The chemical problem at this site, on a bacterial type 11 methyltransferase, is to satisfy several kinds of surface at once. An exposed strand edge offers backbone hydrogen bonds, aromatic and aliphatic side chains lie between that strand and a neighbouring helix, and charged residues, many of them arginines, surround both.

Target sequence: MNNTDRFTGKARAYAQGRPDYPSSVVGLLTRESRRENPRLADIGSGTGILSRAMLERGWTVYGVEPNDDMRKEAEKRLSAFPRFHSVAGTAERTGLPGSSVDLVTAAQSFHWFDAAAFKRECRRILSGGGKVALIWNSRVEDSPVVREEGNIHRLYCPCFYGFSGGLAKLTDSIGAFFNHRFQIFRFPNDLSYTREQYLRRMMSTSYALTEGGEERSSWLDALEKLFDRFETEGRVTVPNETVVYLGKC

The starting minibinder, 63 residues long: GYPISEVKIIPNKEKDVYRVQADVLSVNGYPFLFIEMFDMDEGLTDKELTEIFLREARYYAQR

Computed backbone of the complex, before any changes:
């Protein structure tokens, strides 16, 4: 599947359905440069959720995004930030000058890249001592709510490969990317949803069943029953975390 | 302060790595699980792994 086409036509829904990053994560990232005017390459920047958080902390941000719809939405959302620079590029060929950034981030995206080519591009664009942060928002899978949620998705959704695009399957690739020396930060980031918010979030996922299928109705019914079993005062709390892999490549 | 839990060193001989971890409470009150991966080929002792890990854990706890 072509990564640049996966989200065509979905940029607005994607931006509305994705969780924000905890302030602790943004704080971690901002401390990875001591420059007066630190510079970020936000690779696979999408609609600019992480870019915005870093811009608000005074960073210069190059949002590198190949998908036109996602990139245009980010340009719209971030139009108030003169330090935002929208770039039509890929993880493997960013178009940025060599040694031009102090930090590279890839949020919810590394699993789509050619890891070896991305590593070479990061080495090229990073100034000396710069690091890469690979970031996922992911369910806490050993909780009852998430375990049942995963079981429902495995039963109905052929494109479901585990939460966070199958992050558990990336361990060797991430290890090689960081030359087997890196740090992992797991920050709690529980999510609270009303019934409507919960179902809307599920329908916005990459593995959601398409409209009109009989299996889609059964899938949504199972999710609604899960909501009913775990809600308190009309809201379900879904255990979630933000995971950051940080190191030199 | 910055409580750091007991440091756990978890060898994985099949992959030739140590997973070293502790729970950390940052100065700003943010809890996180901090994990550092070390290649066994570096030849580090448990004492050395702990010393390196704690230095890094304290750095991130203060930030």
């Amino acid at each position: 599947m072509n990564n640049t086409d996966r989200f065509t036509g979905k940029a607005r829904a994607y931006a509305q359905g994705r969780p924000d990053y905890p302030s602790s994560v943004v704080g971690l990232l901002t401390r990875e440069s001591r420059r007066e005017n630190p510079r970020l390459a936000d690779i696979g920047s999408g609609t600019g959720i992480l870019s915005r958080a870093m811009l608000e902390r005074g960073w210069t941000v190059y949002g590198v995004e190949p998908n036109d719809d996602m990139r245009k939405e980010a340009e719209k959302r971030l139009s108030a930030f003169p330090r935002f620079h929208s770039v039509a590029g890929t993880a493997e060929r960013t178009g940025l000058p060599g040694s031009s950034v102090d930090l590279v981030t890839a949020a919810q995206s590394f699993h789509w890249f050619d890891a070896a080519a991305f590593k070479r591009e990061c080495r090229r664009i990073l100034s000396g001592g710069g690091k890469v942060a690979l970031i996922w928002n992911s369910r806490v899978e050993d909780s009852p709510v998430v375990r049942e949620e995963g079981n429902i998705h495995r039963l109905y959704c052929p494109c479901f490969y585990g939460f966070s695009g199958g992050l558990a399957k990336l361990t060797d690739s991430i290890g090689a990317f960081f030359n087997h020396r890196f740090q992992i930060f797991r920050f709690p980031n529980d999510l609270s949803y009303t019934r409507e918010q919960y179902l809307r979030r599920m329908m916005s996922t990459s593995y959601a069943l398409t409209e009109g299928g009989e299996e889609r109705s059964s899938w949504l019914d199972a999710l609604e029953k899960l909501f009913d079993r775990f809600e308190t005062e009309g809201r379900v709390t879904v255990p979630n975390e933000t995971v950051v892999y940080l190191g030199k490549c | 302060g910055y409580p750091i839990s007991e440091v756990k060193i978890i060898p994985n001989k099949e992959k030739d790595v140590y997973r070293v971890q502790a729970d950390v409470l940052s100065v700003n009150g943010y809890p996180f699980l901090f994990i550092e991966m070390f290649d066994m080929d570096e030849g580090l002792t448990d004492k050395e792994l702990t010393e390196i890990f704690l230095r890094e854990a304290r750095y991130y706890a203060q930030r």

Every structure and binding outcome here is computed, not measured. In the starting model, the binder's third strand pairs with the target's edge, with binder L33, I35 and M37 hydrogen bonding to the backbone of target R186, I184 and F182. The binder's helix and C-terminus lie against the target helix that carries L28 and R31. Each round compares one variant with the working design, meaning the best ranked so far.

### Round 1: F32W

With the starting design as the baseline, F32W lowers predicted affinity. Binder F32, on the pairing strand, rests against target F185 and F187. Tryptophan reaches the same rings, while elsewhere binder Y30 loses its packing against target S24 and binder E56 gains a hydrogen bond to target Q183. The larger ring may fit only by shifting its neighbours.

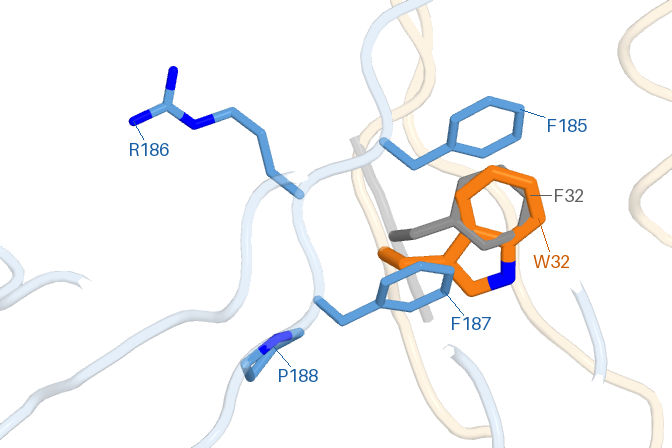
F32W beside target F185, R186, F187 and P188, with the old side chain gray, the new one orange and target residues blue. Each close-up shows one of several predicted models, with close polar atoms joined by dashes; the discussion ignores those that don't recur across predictions.

### Round 2: P31W

Introducing P31W is predicted to lower binding. Binder P31, on the same strand, only grazes target F187 and P188, and tryptophan, for all its bulk, merely brushes P188. Binder E56 and Y59 gain hydrogen bonds, but binder R63 stops leaning on target R31. The indole apparently disturbs the fit without finding a surface to cover.

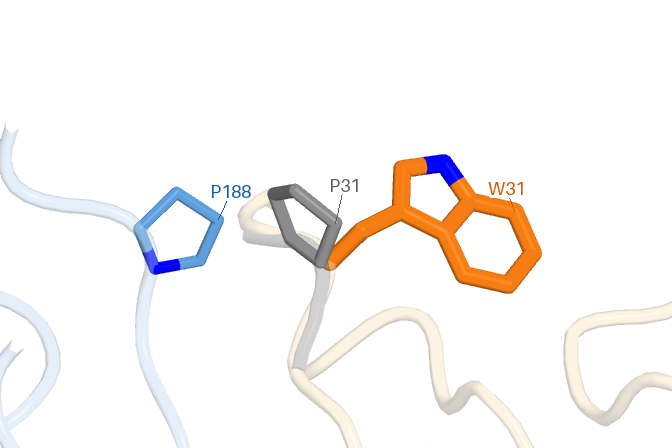
P31W beside target P188.

### Round 3: F38W

The prediction is that F38W leaves binding about unchanged. At this end of the binder strand, either ring lies against target R181, a common arrangement for an aromatic and an arginine. The salt bridge from binder E42 to that arginine disappears without an evident net cost. F38 stays.

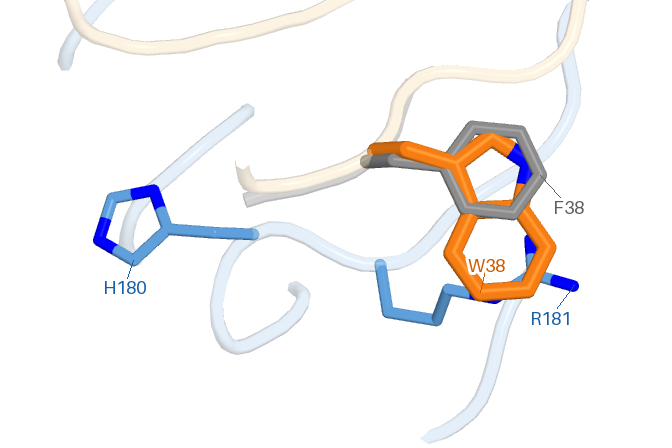
F38W beside target H180 and R181.

### Round 4: K15N

For K15N, the computed verdict is an equivalent binder. K15, in a binder loop, forms a salt bridge with target D172, which the shorter, neutral asparagine hardly reaches. The bridge probably contributes little, as is common for ion pairs that compete with water. K15 stays.

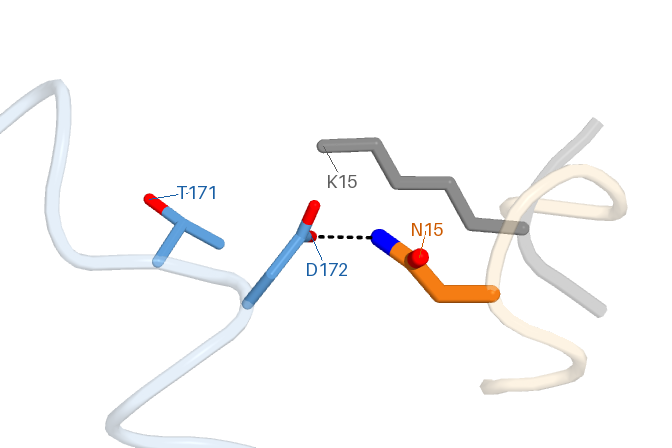
K15N beside target T171 and D172.

### Round 5: F34I

Against the working design, F34I sharply lowers predicted affinity. Binder F34 sits in the middle of the pairing strand and covers target Q183 and F185. The variant has no reliably modelled binding mode, so its contacts cannot be read. Isoleucine is hydrophobic and suits strands, which suggests that the ring's reach and flat face are what matter.

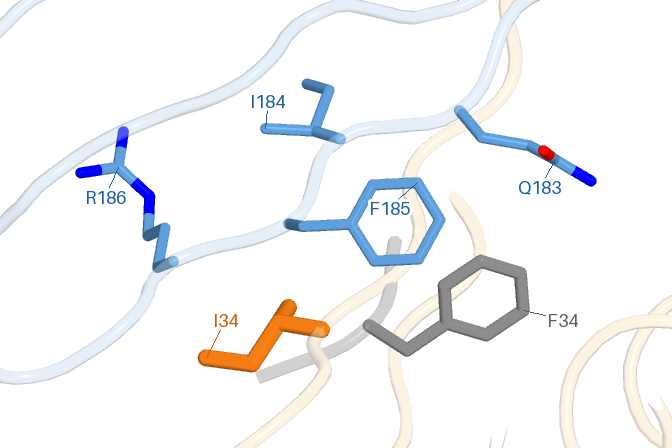
F34I, with the variant laid onto the earlier design's pose, beside target Q183, I184, F185 and R186.

### Round 6: I52V

Introducing I52V is expected to leave binding intact. I52, in the binder helix, makes no consistent contact with the target, and valine only skims target R181. Binder E56 picks up a hydrogen bond to target Q183, but trimming this peripheral side chain seems to matter little, and I52 stays.

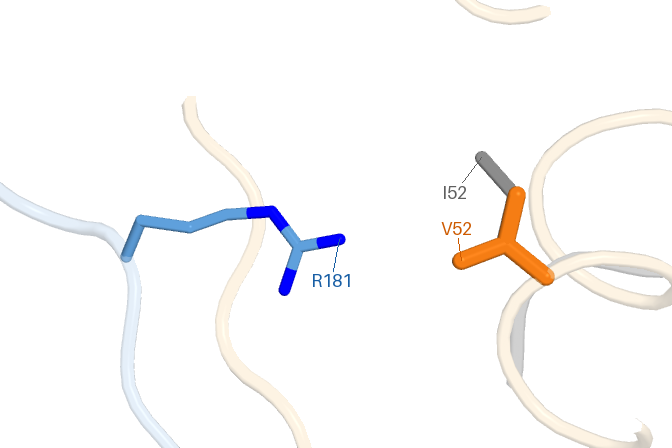
I52V beside target R181.

### Round 7: F32G

The prediction is that F32G greatly weakens binding. Glycine removes the ring that lies on target F185 and F187, and the binder can no longer be placed with confidence. Lost burial and a more flexible strand could both contribute. Since tryptophan also ranks lower, phenylalanine looks well sized for this spot.

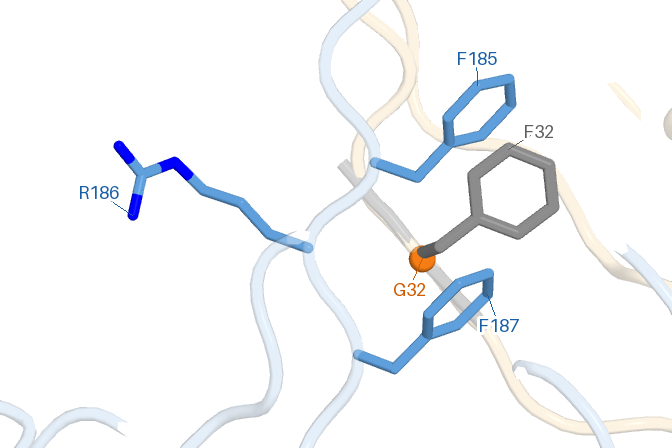
F32G beside target F185, R186 and F187.

### Round 8: E42Y

For E42Y, the computed verdict is an impaired binder. The binder's loop glutamate pairs with target R181, whereas tyrosine finds no stable partner. New packing between binder I35 and target R186 does not compensate. It is tempting to blame the missing salt bridge, but F38W loses it too and holds its rank, so the contacts explain this only partly.

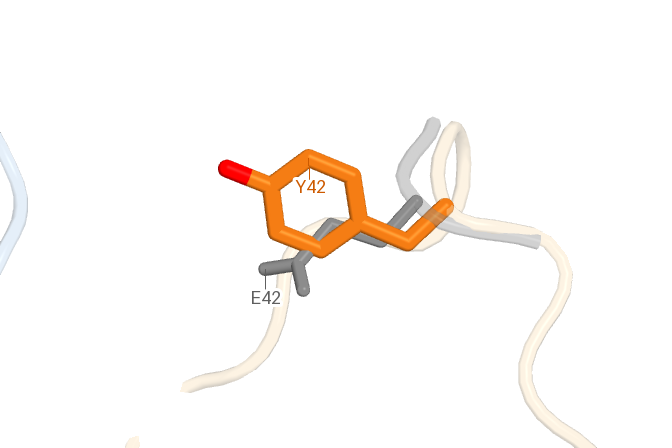
E42Y, with the old binder laid onto the new pose and no target residue close enough to be drawn.

### Round 9: R63Q

Relative to the working design, R63Q raises predicted affinity. The binder's terminal arginine lies against target R31 and makes a backbone hydrogen bond to it, but also brings its positive charge close to target R34. Glutamine instead rests on target L28 and hydrogen bonds to its backbone. Relief of repulsion and a closer fit to the helix are both plausible causes. R63Q is carried forward.

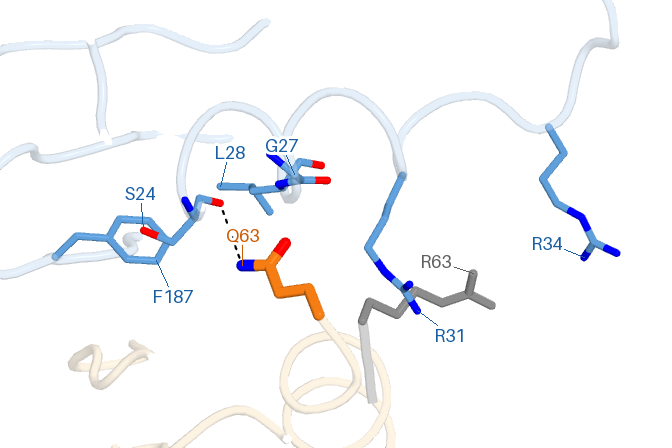
R63Q beside target S24, G27, L28, R31, R34 and F187.

### Round 10: E36Q

Introducing E36Q is predicted to leave binding much as it is. In the working design, E36 on the binder strand touches target R181 and Q183 and forms a salt bridge with the arginine. Glutamine gives up R181 but keeps its contact with Q183 and adds a hydrogen bond there. That looks like an even trade, and the edit is not kept.

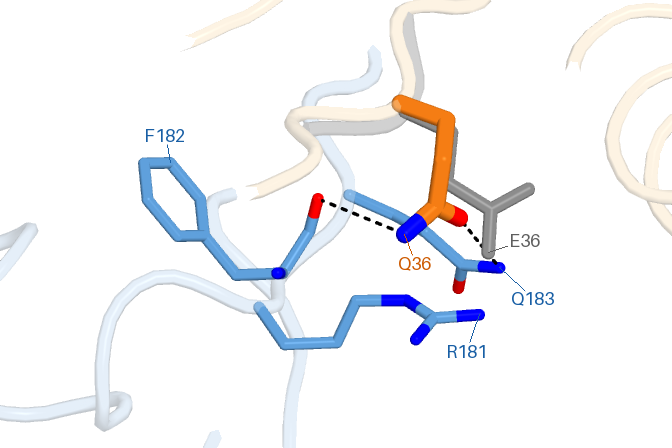
E36Q beside target R181, F182 and Q183.

### Round 11: E36R

The modelling suggests that E36R strengthens binding. Arginine gives up the glutamate's salt bridge and only brushes target R181, F182 and Q183. Target R181 changes partners, gaining a salt bridge with binder D39 and packing with binder E42 while leaving binder F38.

Removing the negative charge cannot be the whole reason, since glutamine does that too. The rearrangement may help, but the new arginine's own contacts do not explain the gain. E36R joins R63Q in the working design.

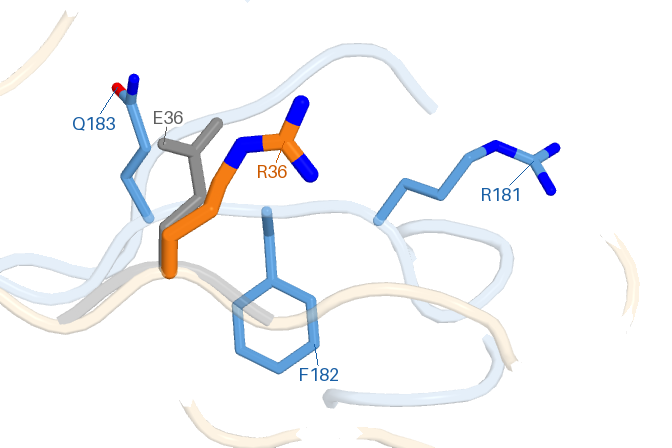
E36R beside target R181, F182 and Q183.

### Round 12: Y60K

For Y60K, the computed verdict is a severely impaired binder. From the binder helix, Y60 nestles against target L28, Q183 and F185 and hydrogen bonds to target E32 and Q183, so it spans the target's helix and strand. With lysine, no dependable complex emerges. A flexible, charged chain presumably cannot fill this largely nonpolar space as the ring does.

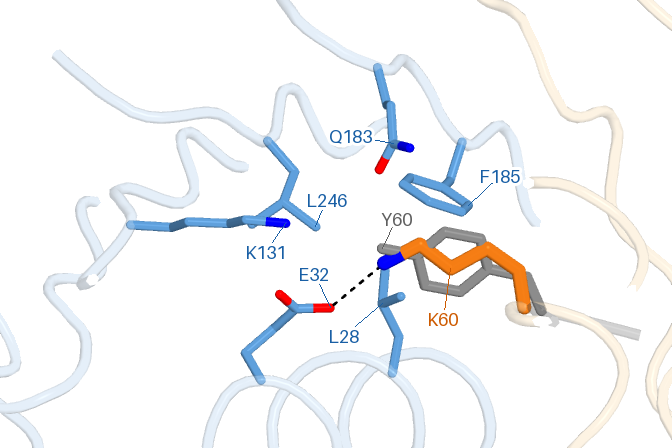
Y60K beside target L28, E32, K131, Q183, F185 and L246.

### Round 13: K15R

Compared with the working design, K15R keeps predicted affinity at baseline. Arginine preserves the loop's salt bridge to target D172 and adds contact with target T171, while binder Y59 loses its hydrogen bond to the backbone of target R31. With asparagine also tolerated, this position looks permissive. K15 stays.

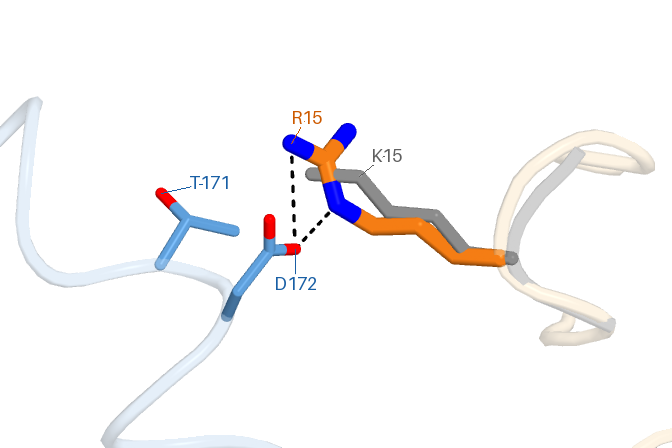
K15R beside target T171 and D172.

### Round 14: Y59F

Introducing Y59F is expected to leave binding intact. On the binder helix, either residue lies against target R31 and hydrogen bonds to it through the binder backbone, but phenylalanine lacks the hydroxyl that bonds to the arginine's own backbone. Binder Y60 gains contact with target L246, while binder D39 and Q63 lose polar links to target R181 and S24, respectively. The hydroxyl seems dispensable, though Y59 stays.

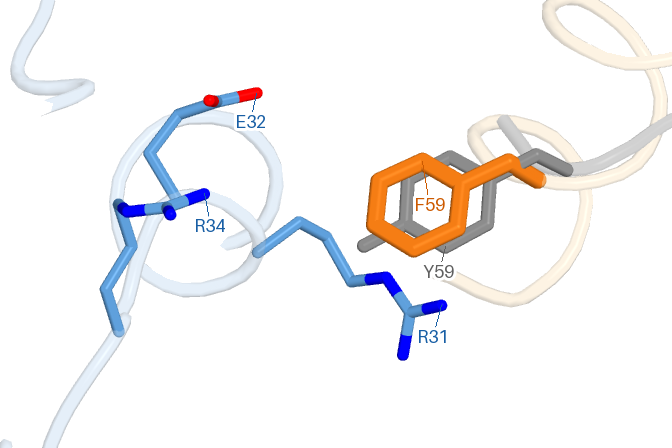
Y59F beside target R31, E32 and R34.

### Round 15: I35G

The prediction is that I35G weakens binding by a large margin. Glycine keeps the backbone pairing with target I184 but loses the side-chain packing against it, and binder E42, Y59 and Q63 also shed contacts. Backbone hydrogen bonds alone appear insufficient. The branched side chain probably both buries surface and keeps the strand extended.

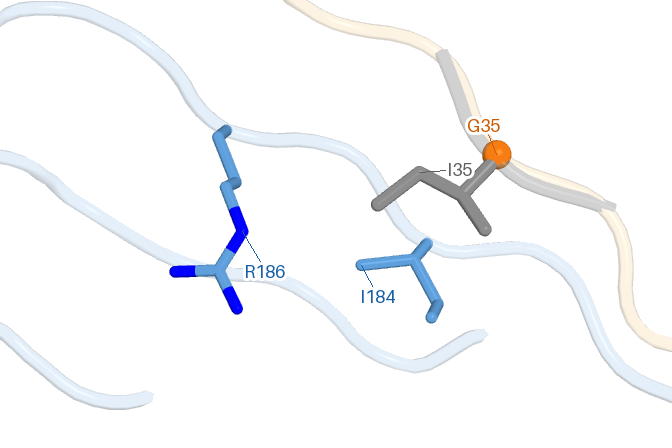
I35G beside target I184 and R186.

### Round 16: Q63I

For Q63I, the computed verdict is an improved binder. In the working design, the terminal glutamine touches target L28 and hydrogen bonds to the backbone of target S24 and L28. Isoleucine trades those bonds for packing across target G27, L28, R31 and F187. Binder Y60 also reaches target L246, binder Y30 switches from hydrogen bonding to packing at target S23, and binder D39 loses its bridge to target R181.

The progression from arginine through glutamine to isoleucine suggests that this patch prefers nonpolar cover. Q63I is carried forward.

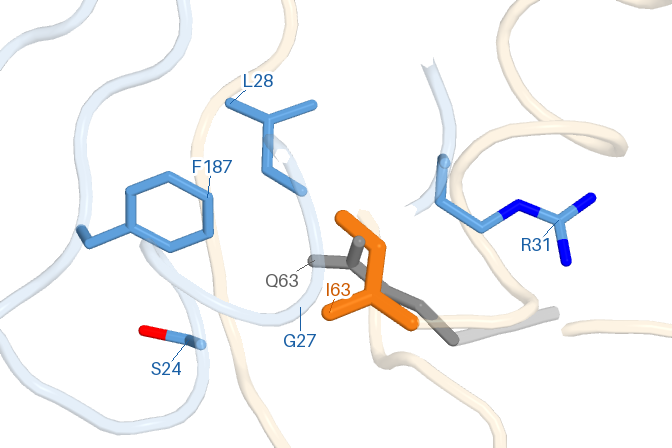
Q63I beside target S24, G27, L28, R31 and F187.

### Round 17: L33P

With the working design as the baseline, L33P drastically lowers predicted affinity. Binder L33 pairs with the backbone of target R186 and also packs against that residue, whereas the proline variant cannot be docked with any certainty. Proline has no amide hydrogen to donate and restricts backbone geometry, so it likely breaks the strand pairing.

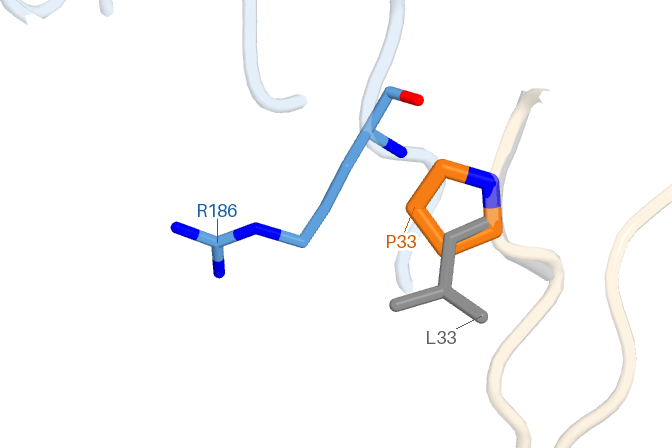
L33P, with the variant laid onto the earlier design's pose, beside target R186.

### Round 18: L33F

Introducing L33F is predicted to leave binding about the same. Phenylalanine retains both the backbone hydrogen bond and the packing with target R186, and binder D39 gains contact with target R181. Set beside proline, this suggests that an intact strand matters more here than the exact hydrophobic side chain. L33 stays.

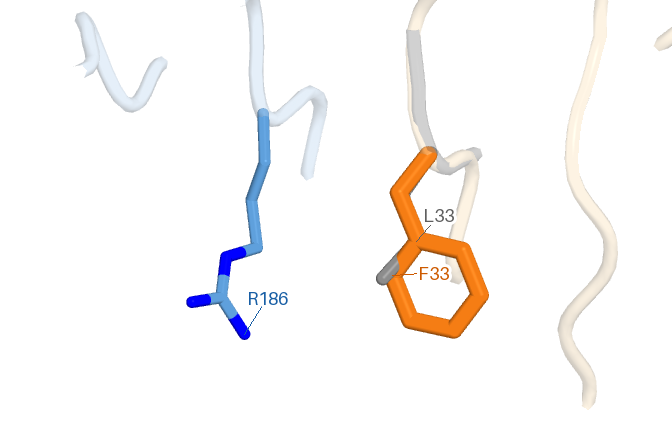
L33F beside target R186.

### What this target wants

The best design overall is the one from round 16, which carries E36R/R63I relative to the start. Its predicted binding ranks far above the start's, and its interface is modelled with confidence.

Final sequence: GYPISEVKIIPNKEKDVYRVQADVLSVNGYPFLFIRMFDMDEGLTDKELTEIFLREARYYAQI

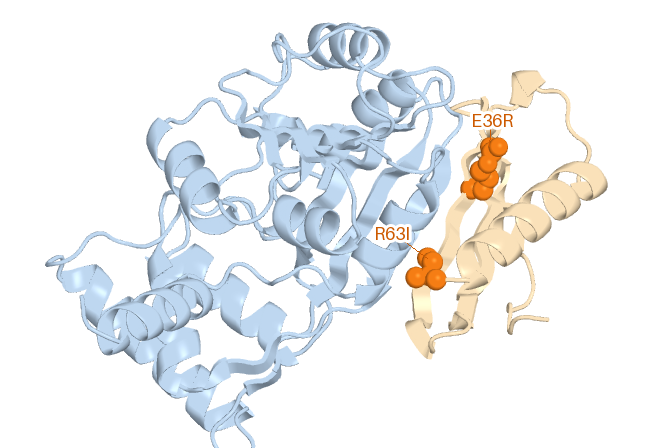
The whole final complex, with the target pale blue, the binder pale orange and the side chains changed by E36R/R63I as orange spheres.

The predictions favor a binder strand that pairs with target F182, I184 and R186 and backs that pairing with hydrophobic side chains. On the binder, that means phenylalanine at 32 and 34 over target F185 and its neighbours, a substantial side chain such as isoleucine at 35, and leucine or phenylalanine at 33. Between the target's helix and strand, they favor tyrosine at binder position 60 and nonpolar isoleucine at 63. Arginine is preferred at binder position 36, for unclear reasons, and glutamate over tyrosine at 42, while positions 15, 38, 52 and 59 tolerate the substitutions tried.

They disfavor glycine or proline in the core of the pairing strand, tryptophan at binder position 31 or 32, replacing the ring at 34 with isoleucine or at 60 with lysine, and a positive charge beside target R34. Individual salt bridges around the rim often come and go at little predicted cost, so strand pairing and well-fitted hydrophobic packing are the features to protect first.